Scientist: Which surface does this antibody Fv cover on the bacterial polymerase nucleotidyl transferase domain-containing protein?

The target is: MTNKEEILFYLRQFKKEKKERYSILRVGVFGSVARDDMTAESDIDVVVELGKADLFYLIGIKQELEEALHRKVDIIRYRNNMNAFLKQRIDKEAVYV

The starting Fv is: VH: QVQLVQSGAEVKKPGASVKVSCKASGYTFTSYSIHWVRQAPGQGLEWMGYISPSDGYAKYNEKFKGKATMTSDTSASTAYMELSSLRSDDTAVYYCARRADPDFPFAYWGQGTTVTVSS VL: DIVMTQSPSTLSASVGDRVTITCKASQSISDDLAWYQQKPGKAPKLLISDATKLQSGVPSRFSGSGSGTEFTLTISSLQPDDFATYFCQQAYQLSFTFGQGTKLEIK

In silico complex, binder last:
Amino acid sequence: MTNKEEILFYLRQFKKEKKERYSILRVGVFGSVARDDMTAESDIDVVVELGKADLFYLIGIKQELEEALHRKVDIIRYRNNMNAFLKQRIDKEAVYV
Amino acid sequence: QVQLVQSGAEVKKPGASVKVSCKASGYTFTSYSIHWVRQAPGQGLEWMGYISPSDGYAKYNEKFKGKATMTSDTSASTAYMELSSLRSDDTAVYYCARRADPDFPFAYWGQGTTVTVSS
Amino acid sequence: DIVMTQSPSTLSASVGDRVTITCKASQSISDDLAWYQQKPGKAPKLLISDATKLQSGVPSRFSGSGSGTEFTLTISSLQPDDFATYFCQQAYQLSFTFGQGTKLEIK
Repeated sequence: MTNKEEILFYLRQFKKEKKERYSILRVGVFGSVARDDMTAESDIDVVVELGKADLFYLIGIKQELEEALHRKVDIIRYRNNMNAFLKQRIDKEAVYV
Repeated sequence: QVQLVQSGAEVKKPGASVKVSCKASGYTFTSYSIHWVRQAPGQGLEWMGYISPSDGYAKYNEKFKGKATMTSDTSASTAYMELSSLRSDDTAVYYCARRADPDFPFAYWGQGTTVTVSS
Repeated sequence: DIVMTQSPSTLSASVGDRVTITCKASQSISDDLAWYQQKPGKAPKLLISDATKLQSGVPSRFSGSGSGTEFTLTISSLQPDDFATYFCQQAYQLSFTFGQGTKLEIK
């Protein structure tokens, strides 16, 4: 699966269905998917903002997304105090659903 | 200011093919797929599929597999749909469309291209 | 495919009337329902996304409601510009599917 639109489409449905289970405030993509330069082998970089900071939520989200998309998903929890270069990159290029 | 401008009306005989173009402007062409929707005379709307300009991936409604071929030319910001082995029931208006952002319903439509297939 | 069924097929009404058009999905589509207006010879115009979200530039007399399998489009006070055909569309899964349309005619 290499198509940005299908990834965004699934991610939007995932957010709607799982918002309460995982306390999702926002979810989006960044990296090669957001820039439209992904390949069949690219990982999908996903950023989430959660209402509750819970490592098991991140693990659960990652697992469900990987199963549905059949691709490795790198999940990052957005935080105001996260790595400055990563934060700037996400703030610049992320596409949220 | 997003704009989709389609090629003009076509009249074809059964067995021929036709290629409809959809030229996009006002946005980054590779950032969004172009969807194709048909409307037979006096009838409703049918989603046919889409082309992703960034990687050339096309997804088809099963009904139109083998009938439609969707492509794009990123240097011309233009999407294409070719219909092969035309039959009289392929007579319709064909629209290109792009989704809203962030929503998925179609906010932007071309003006439509009438394809008439008659013997 | 998810079948979208609209009712009525044709609706006759007068300027100033409150009209309601119904769209039913063959399975739950959450709130992933759009409404379009189409006038003869023109492309469809998106009115509402996510069942209730009014698009920019669409008059406030248009409203949408519903979730799951049943949805309505309401025009609170019909204007001459509103005589058109209306389509619903599910945006829950590919392949996208449309209702068969409701033609709103002047009485």

Colleague: Mainly a helix near the target's N-terminus, running from acidic E5 and E6 through hydrophobic L8 and F9 to basic R12 and K16. Numbering is sequential along each chain, not by an antibody scheme. Every structure and outcome here is computed, with nothing measured in a lab.

Scientist: The first design has heavy-chain T28H and S33N with light-chain Y92N. What happens?

Colleague: Heavy-chain T28 has no steady contact and S33 hydrogen-bonds to target E5, while light-chain Y92 grazes target F9 and Q13. The design is predicted to strengthen binding and becomes the current lead. In a shifted pose, heavy-chain H28 rests against target D36, and heavy-chain N33 hydrogen-bonds to target N3 and E6, keeping its backbone bond to E5. The longer amide may help, but the mutations share the credit.

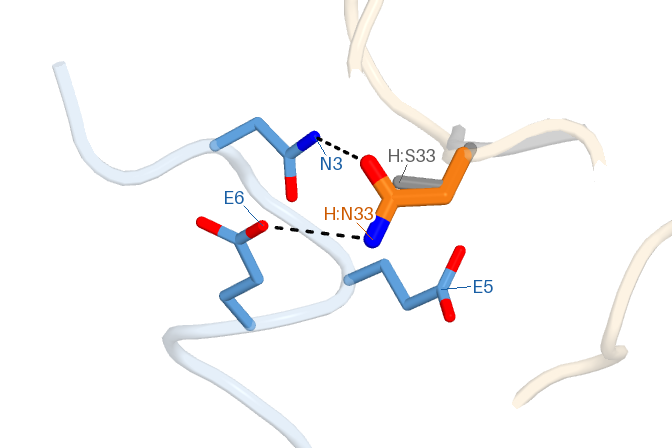
Heavy-chain S33N near target N3, E5 and E6, with the old binder overlaid on the new pose (old side chain gray, new orange, target blue). Throughout, dashed lines are the polar contacts of just the one model drawn; only those that persist from model to model count as bonds in the text.

Scientist: And heavy-chain D55N?

Colleague: The aspartate hydrogen-bonds to the backbone of target M1. By the score, little changes, so the lead stays. The pose shifts and asparagine only brushes target M1 and N3, suggesting that bond is dispensable.

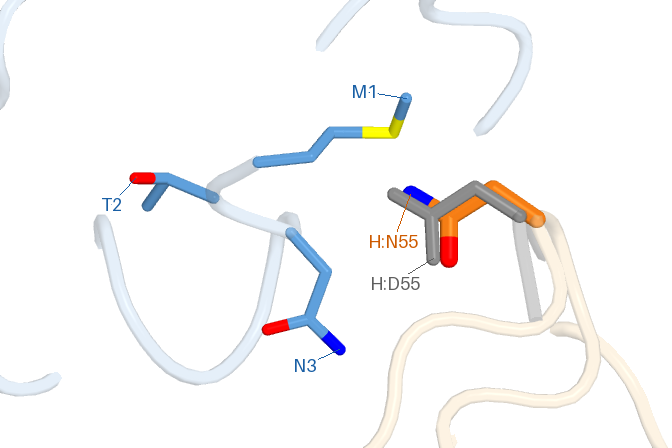
Heavy-chain D55N near target M1, T2 and N3, with the old binder overlaid on the new pose.

Scientist: What about heavy-chain D101S?

Colleague: That aspartate lies against target L8. Serine is superior by the score and is kept. It hardly reaches L8, so the benefit may come from removing a charge beside a hydrophobic side chain.

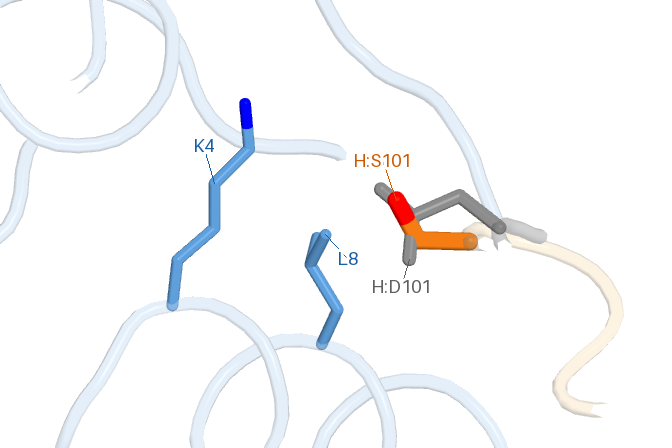
Heavy-chain D101S near target K4 and L8.

Scientist: How does heavy-chain N33S fare?

Colleague: The asparagine bonds to target N3, E5 and E6. Reverting it is predicted to weaken binding greatly. No reliable pose emerges, so blaming the loss of that network is an inference.

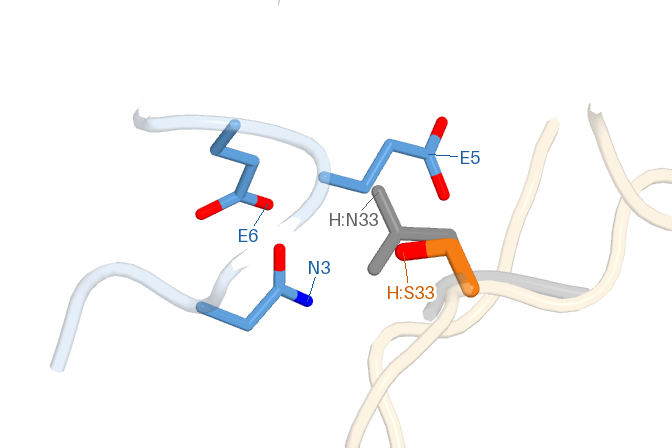
Heavy-chain N33S overlaid on the earlier pose, near target N3, E5 and E6.

Scientist: Suppose heavy-chain Y32F and D55K join light-chain D32N and D50R?

Colleague: Heavy-chain Y32 and D55 touch target E5 and M1, respectively. Both light-chain aspartates form salt bridges with target R12, and D32 also with target K16. This design is far inferior by the score and cannot be placed with confidence. Removing acids and adding arginine opposite a basic patch is a plausible cause, though no mutation is isolated.

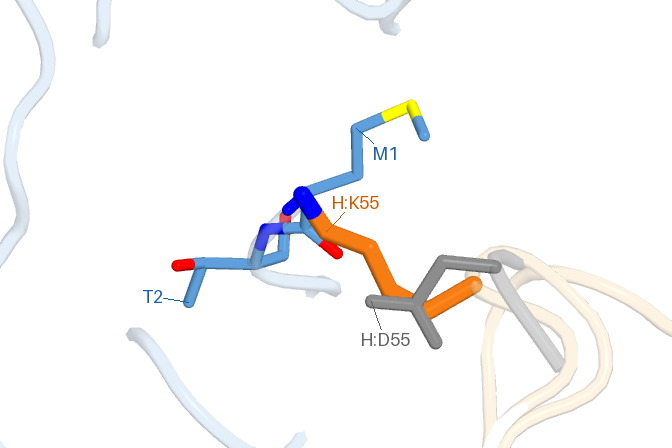
Heavy-chain D55K overlaid on the earlier pose, near target M1 and T2.

Scientist: What does light-chain A91D do?

Colleague: The alanine just grazes target F9. Predicted binding strengthens, making this the current lead. Aspartate engages target R12 through a salt bridge and a backbone hydrogen bond, which probably outweighs light-chain D31 losing its bridge to that arginine.

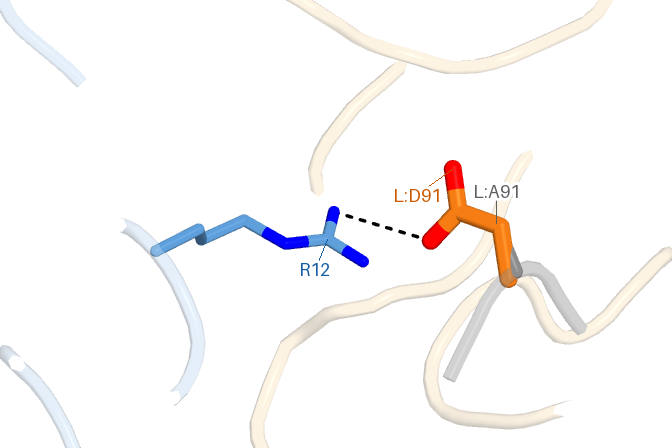
Light-chain A91D near target R12.

Scientist: And heavy-chain A100S, P102N and P105G with light-chain S30D?

Colleague: Heavy-chain A100 and P105 lack steady contacts, and P102 skims target V95 and Y96. Light-chain S30 skims target K16. The combination is superior by the score, and all four carry forward. Heavy-chain N102 hydrogen-bonds to target K4 and sits against V95, while light-chain D30 forms a salt bridge with target K16. Heavy-chain S100 and G105 still make no steady contact, though they may reshape CDR-H3. Any of these could contribute.

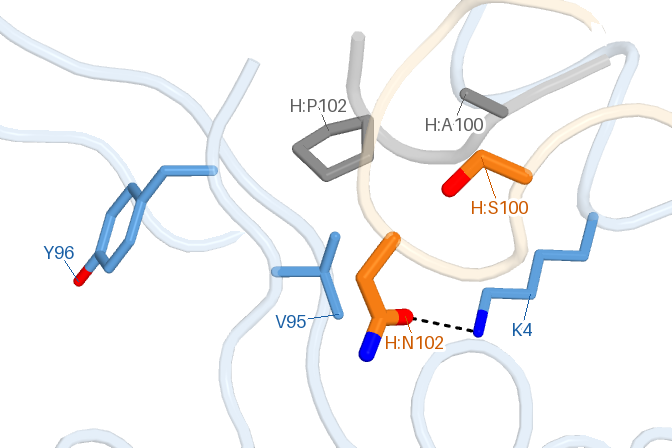
Heavy-chain P102N and A100S with target K4, V95 and Y96.

Scientist: What about heavy-chain Y32R?

Colleague: The tyrosine now leans on target D36 and hydrogen-bonds to it. Arginine is predicted to weaken binding sharply. It lies against target K4 instead, where like charges probably repel, and K4 loses its bonds to heavy-chain S31, S101 and N102.

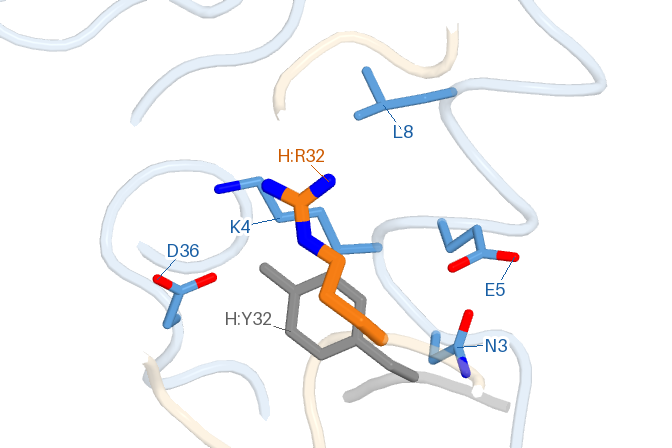
Heavy-chain Y32R with target N3, K4, E5, L8 and D36.

Scientist: How about heavy-chain S31Y, Y50G and S54Y with light-chain D91S?

Colleague: Heavy-chain S31 pairs backbones with target K4 and E5, heavy-chain Y50 grazes target E6, and heavy-chain S54 bonds to target M1's backbone. Light-chain D91 bridges to target R12. By the score, the design is far inferior. Heavy-chain Y31 gains contact with target D36 through M38, but heavy-chain Y54 loses the M1 bond and light-chain S91 offers R12 only hydrogen bonds. Those losses may outweigh the added packing.

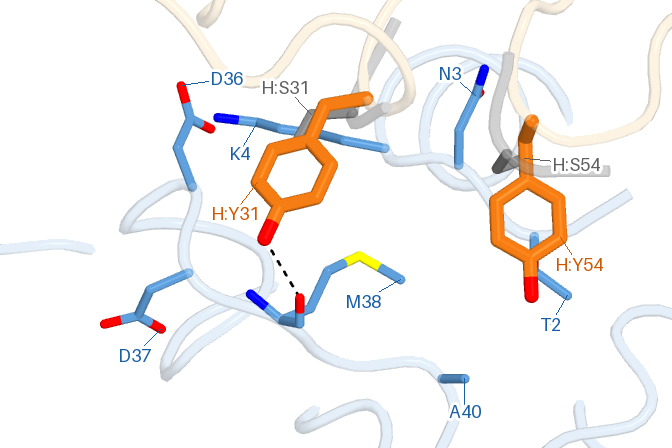
Heavy-chain S31Y and S54Y with target T2, N3, K4, D36, D37, M38 and A40.

Scientist: And heavy-chain N33A and S52E with light-chain D30T?

Colleague: Heavy-chain N33 holds its polar network, S52 brushes target N3 and E6, and light-chain D30 bridges to target K16. Predicted binding is much weaker. The pose shifts, alanine scarcely reaches target E5, and threonine offers K16 just a hydrogen bond. Glutamate bonds to the target backbone but sits near E5, so repulsion may compound the losses.

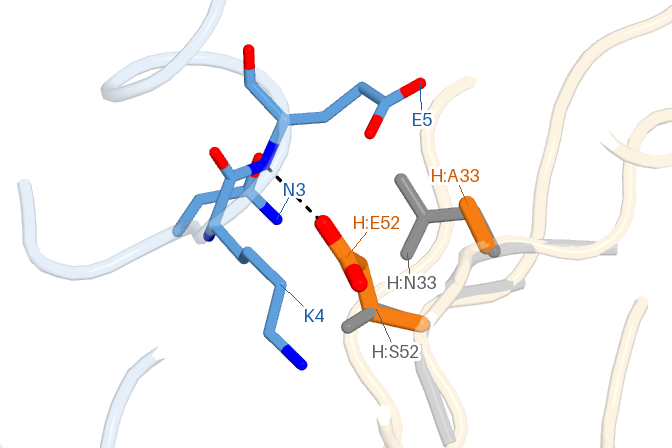
Heavy-chain S52E and N33A near target N3, K4 and E5, with the old binder overlaid on the new pose.

Scientist: What happens with heavy-chain F104L?

Colleague: The ring nestles against target L8, R12 and V97. Leucine is inferior by the score. It only grazes R12, and is probably too small to cover that patch.

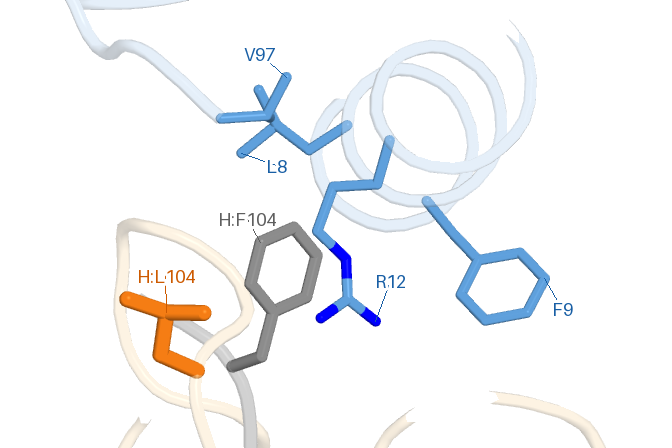
Heavy-chain F104L with target L8, F9, R12 and V97.

Scientist: And light-chain N92Q?

Colleague: The asparagine lightly touches target F9, R12, Q13 and K16. Predicted binding is about the same, and the lead stands. Glutamine's contacts are also faint, suggesting a peripheral position.

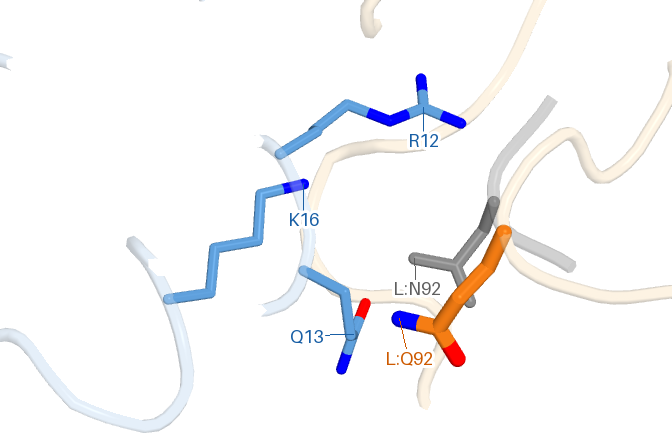
Light-chain N92Q near target R12, Q13 and K16.

Scientist: What of heavy-chain H28K?

Colleague: The histidine rests on target D36 and bonds to its backbone. The designs are about level by the score, so histidine stays. Lysine bonds to target M38's backbone instead, perhaps an even trade.

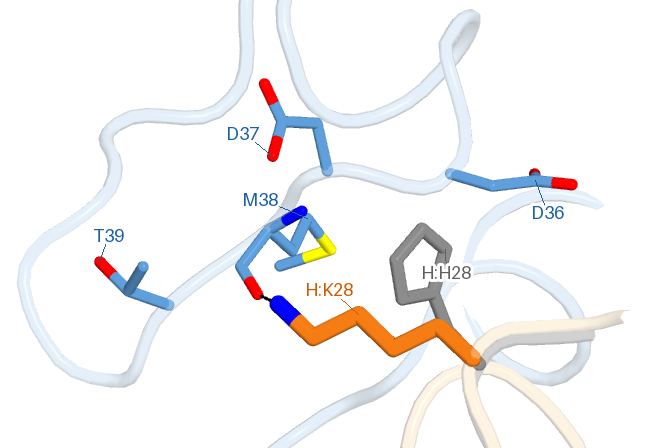
Heavy-chain H28K near target D36, D37, M38 and T39.

Scientist: How do heavy-chain N33S and S101D fare with light-chain D91L?

Colleague: Heavy-chain N33 bonds to target N3, E5 and E6, the heavy-chain S101 backbone to target K4, and light-chain D91 to target R12. Together the mutations are predicted to weaken binding greatly. In a shifted pose, serine bonds only to E5, aspartate skims target Y96, and leucine keeps the backbone bond to R12 without the salt bridge. Each loss may matter.

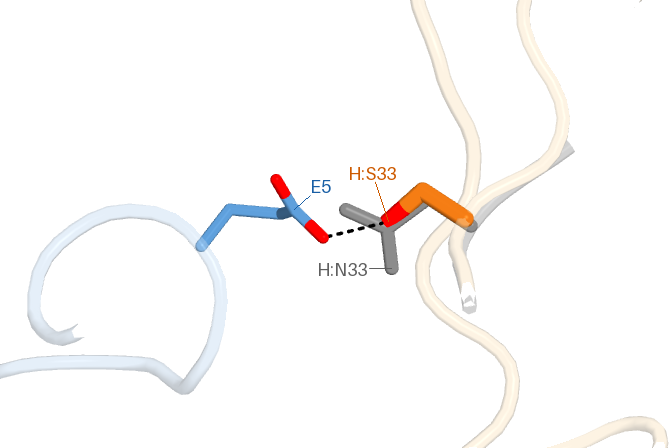
Heavy-chain N33S near target E5, with the old binder overlaid on the new pose.

Scientist: And heavy-chain N33S alone, on the current lead?

Colleague: The asparagine has those same partners. Serine is again far inferior by the score. It keeps bonds to target N3 and E5 but loses the E6 bond and the packing against E5, probably because it is too short.

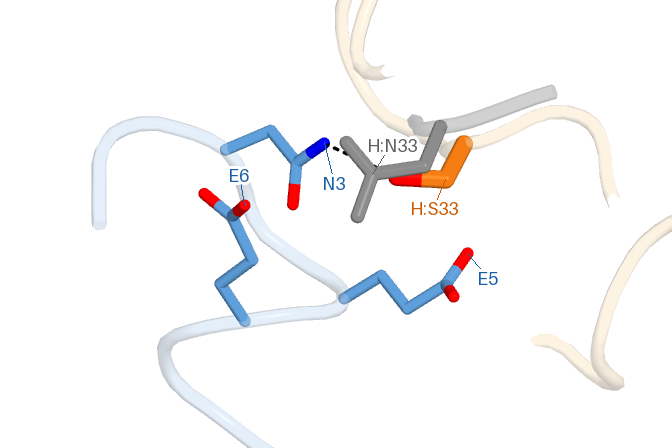
Heavy-chain N33S near target N3, E5 and E6.

Scientist: Which design is best overall?

Colleague: The one with heavy-chain T28H, S33N, A100S, D101S, P102N and P105G, plus light-chain S30D, A91D and Y92N. It is far superior to the start by the score, and its interface is predicted confidently.

Its sequence is: VH: QVQLVQSGAEVKKPGASVKVSCKASGYHFTSYNIHWVRQAPGQGLEWMGYISPSDGYAKYNEKFKGKATMTSDTSASTAYMELSSLRSDDTAVYYCARRSSNDFGFAYWGQGTTVTVSS VL: DIVMTQSPSTLSASVGDRVTITCKASQSIDDDLAWYQQKPGKAPKLLISDATKLQSGVPSRFSGSGSGTEFTLTISSLQPDDFATYFCQQDNQLSFTFGQGTKLEIK

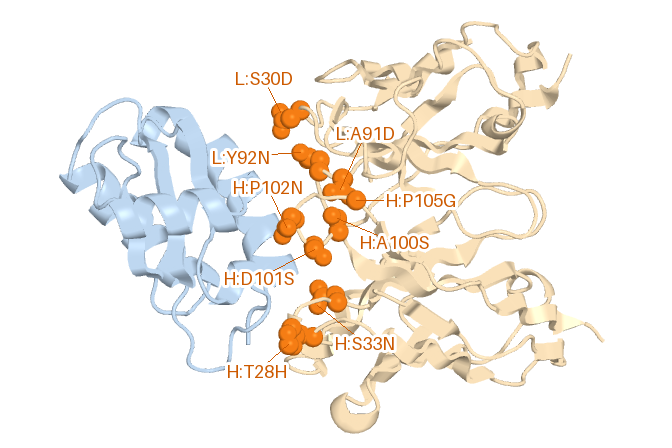
The whole final complex, with the target pale blue, the binder pale orange and the changed side chains as orange spheres.

Scientist: So what does this target want from a binder?

Colleague: The predictions favor asparagine at heavy-chain 33 for target N3, E5 and E6, and an aromatic ring at heavy-chain 104 over target L8, R12 and V97. They prefer serine to aspartate at heavy-chain 101, and tyrosine to arginine at heavy-chain 32. Opposite target R12 and K16 they favor acids at light-chain 30, 32, 50 and 91, though only 91 is tested alone. They argue against shortening heavy-chain 33, shrinking heavy-chain 104, stripping those acids, or placing a positive charge beside target K4.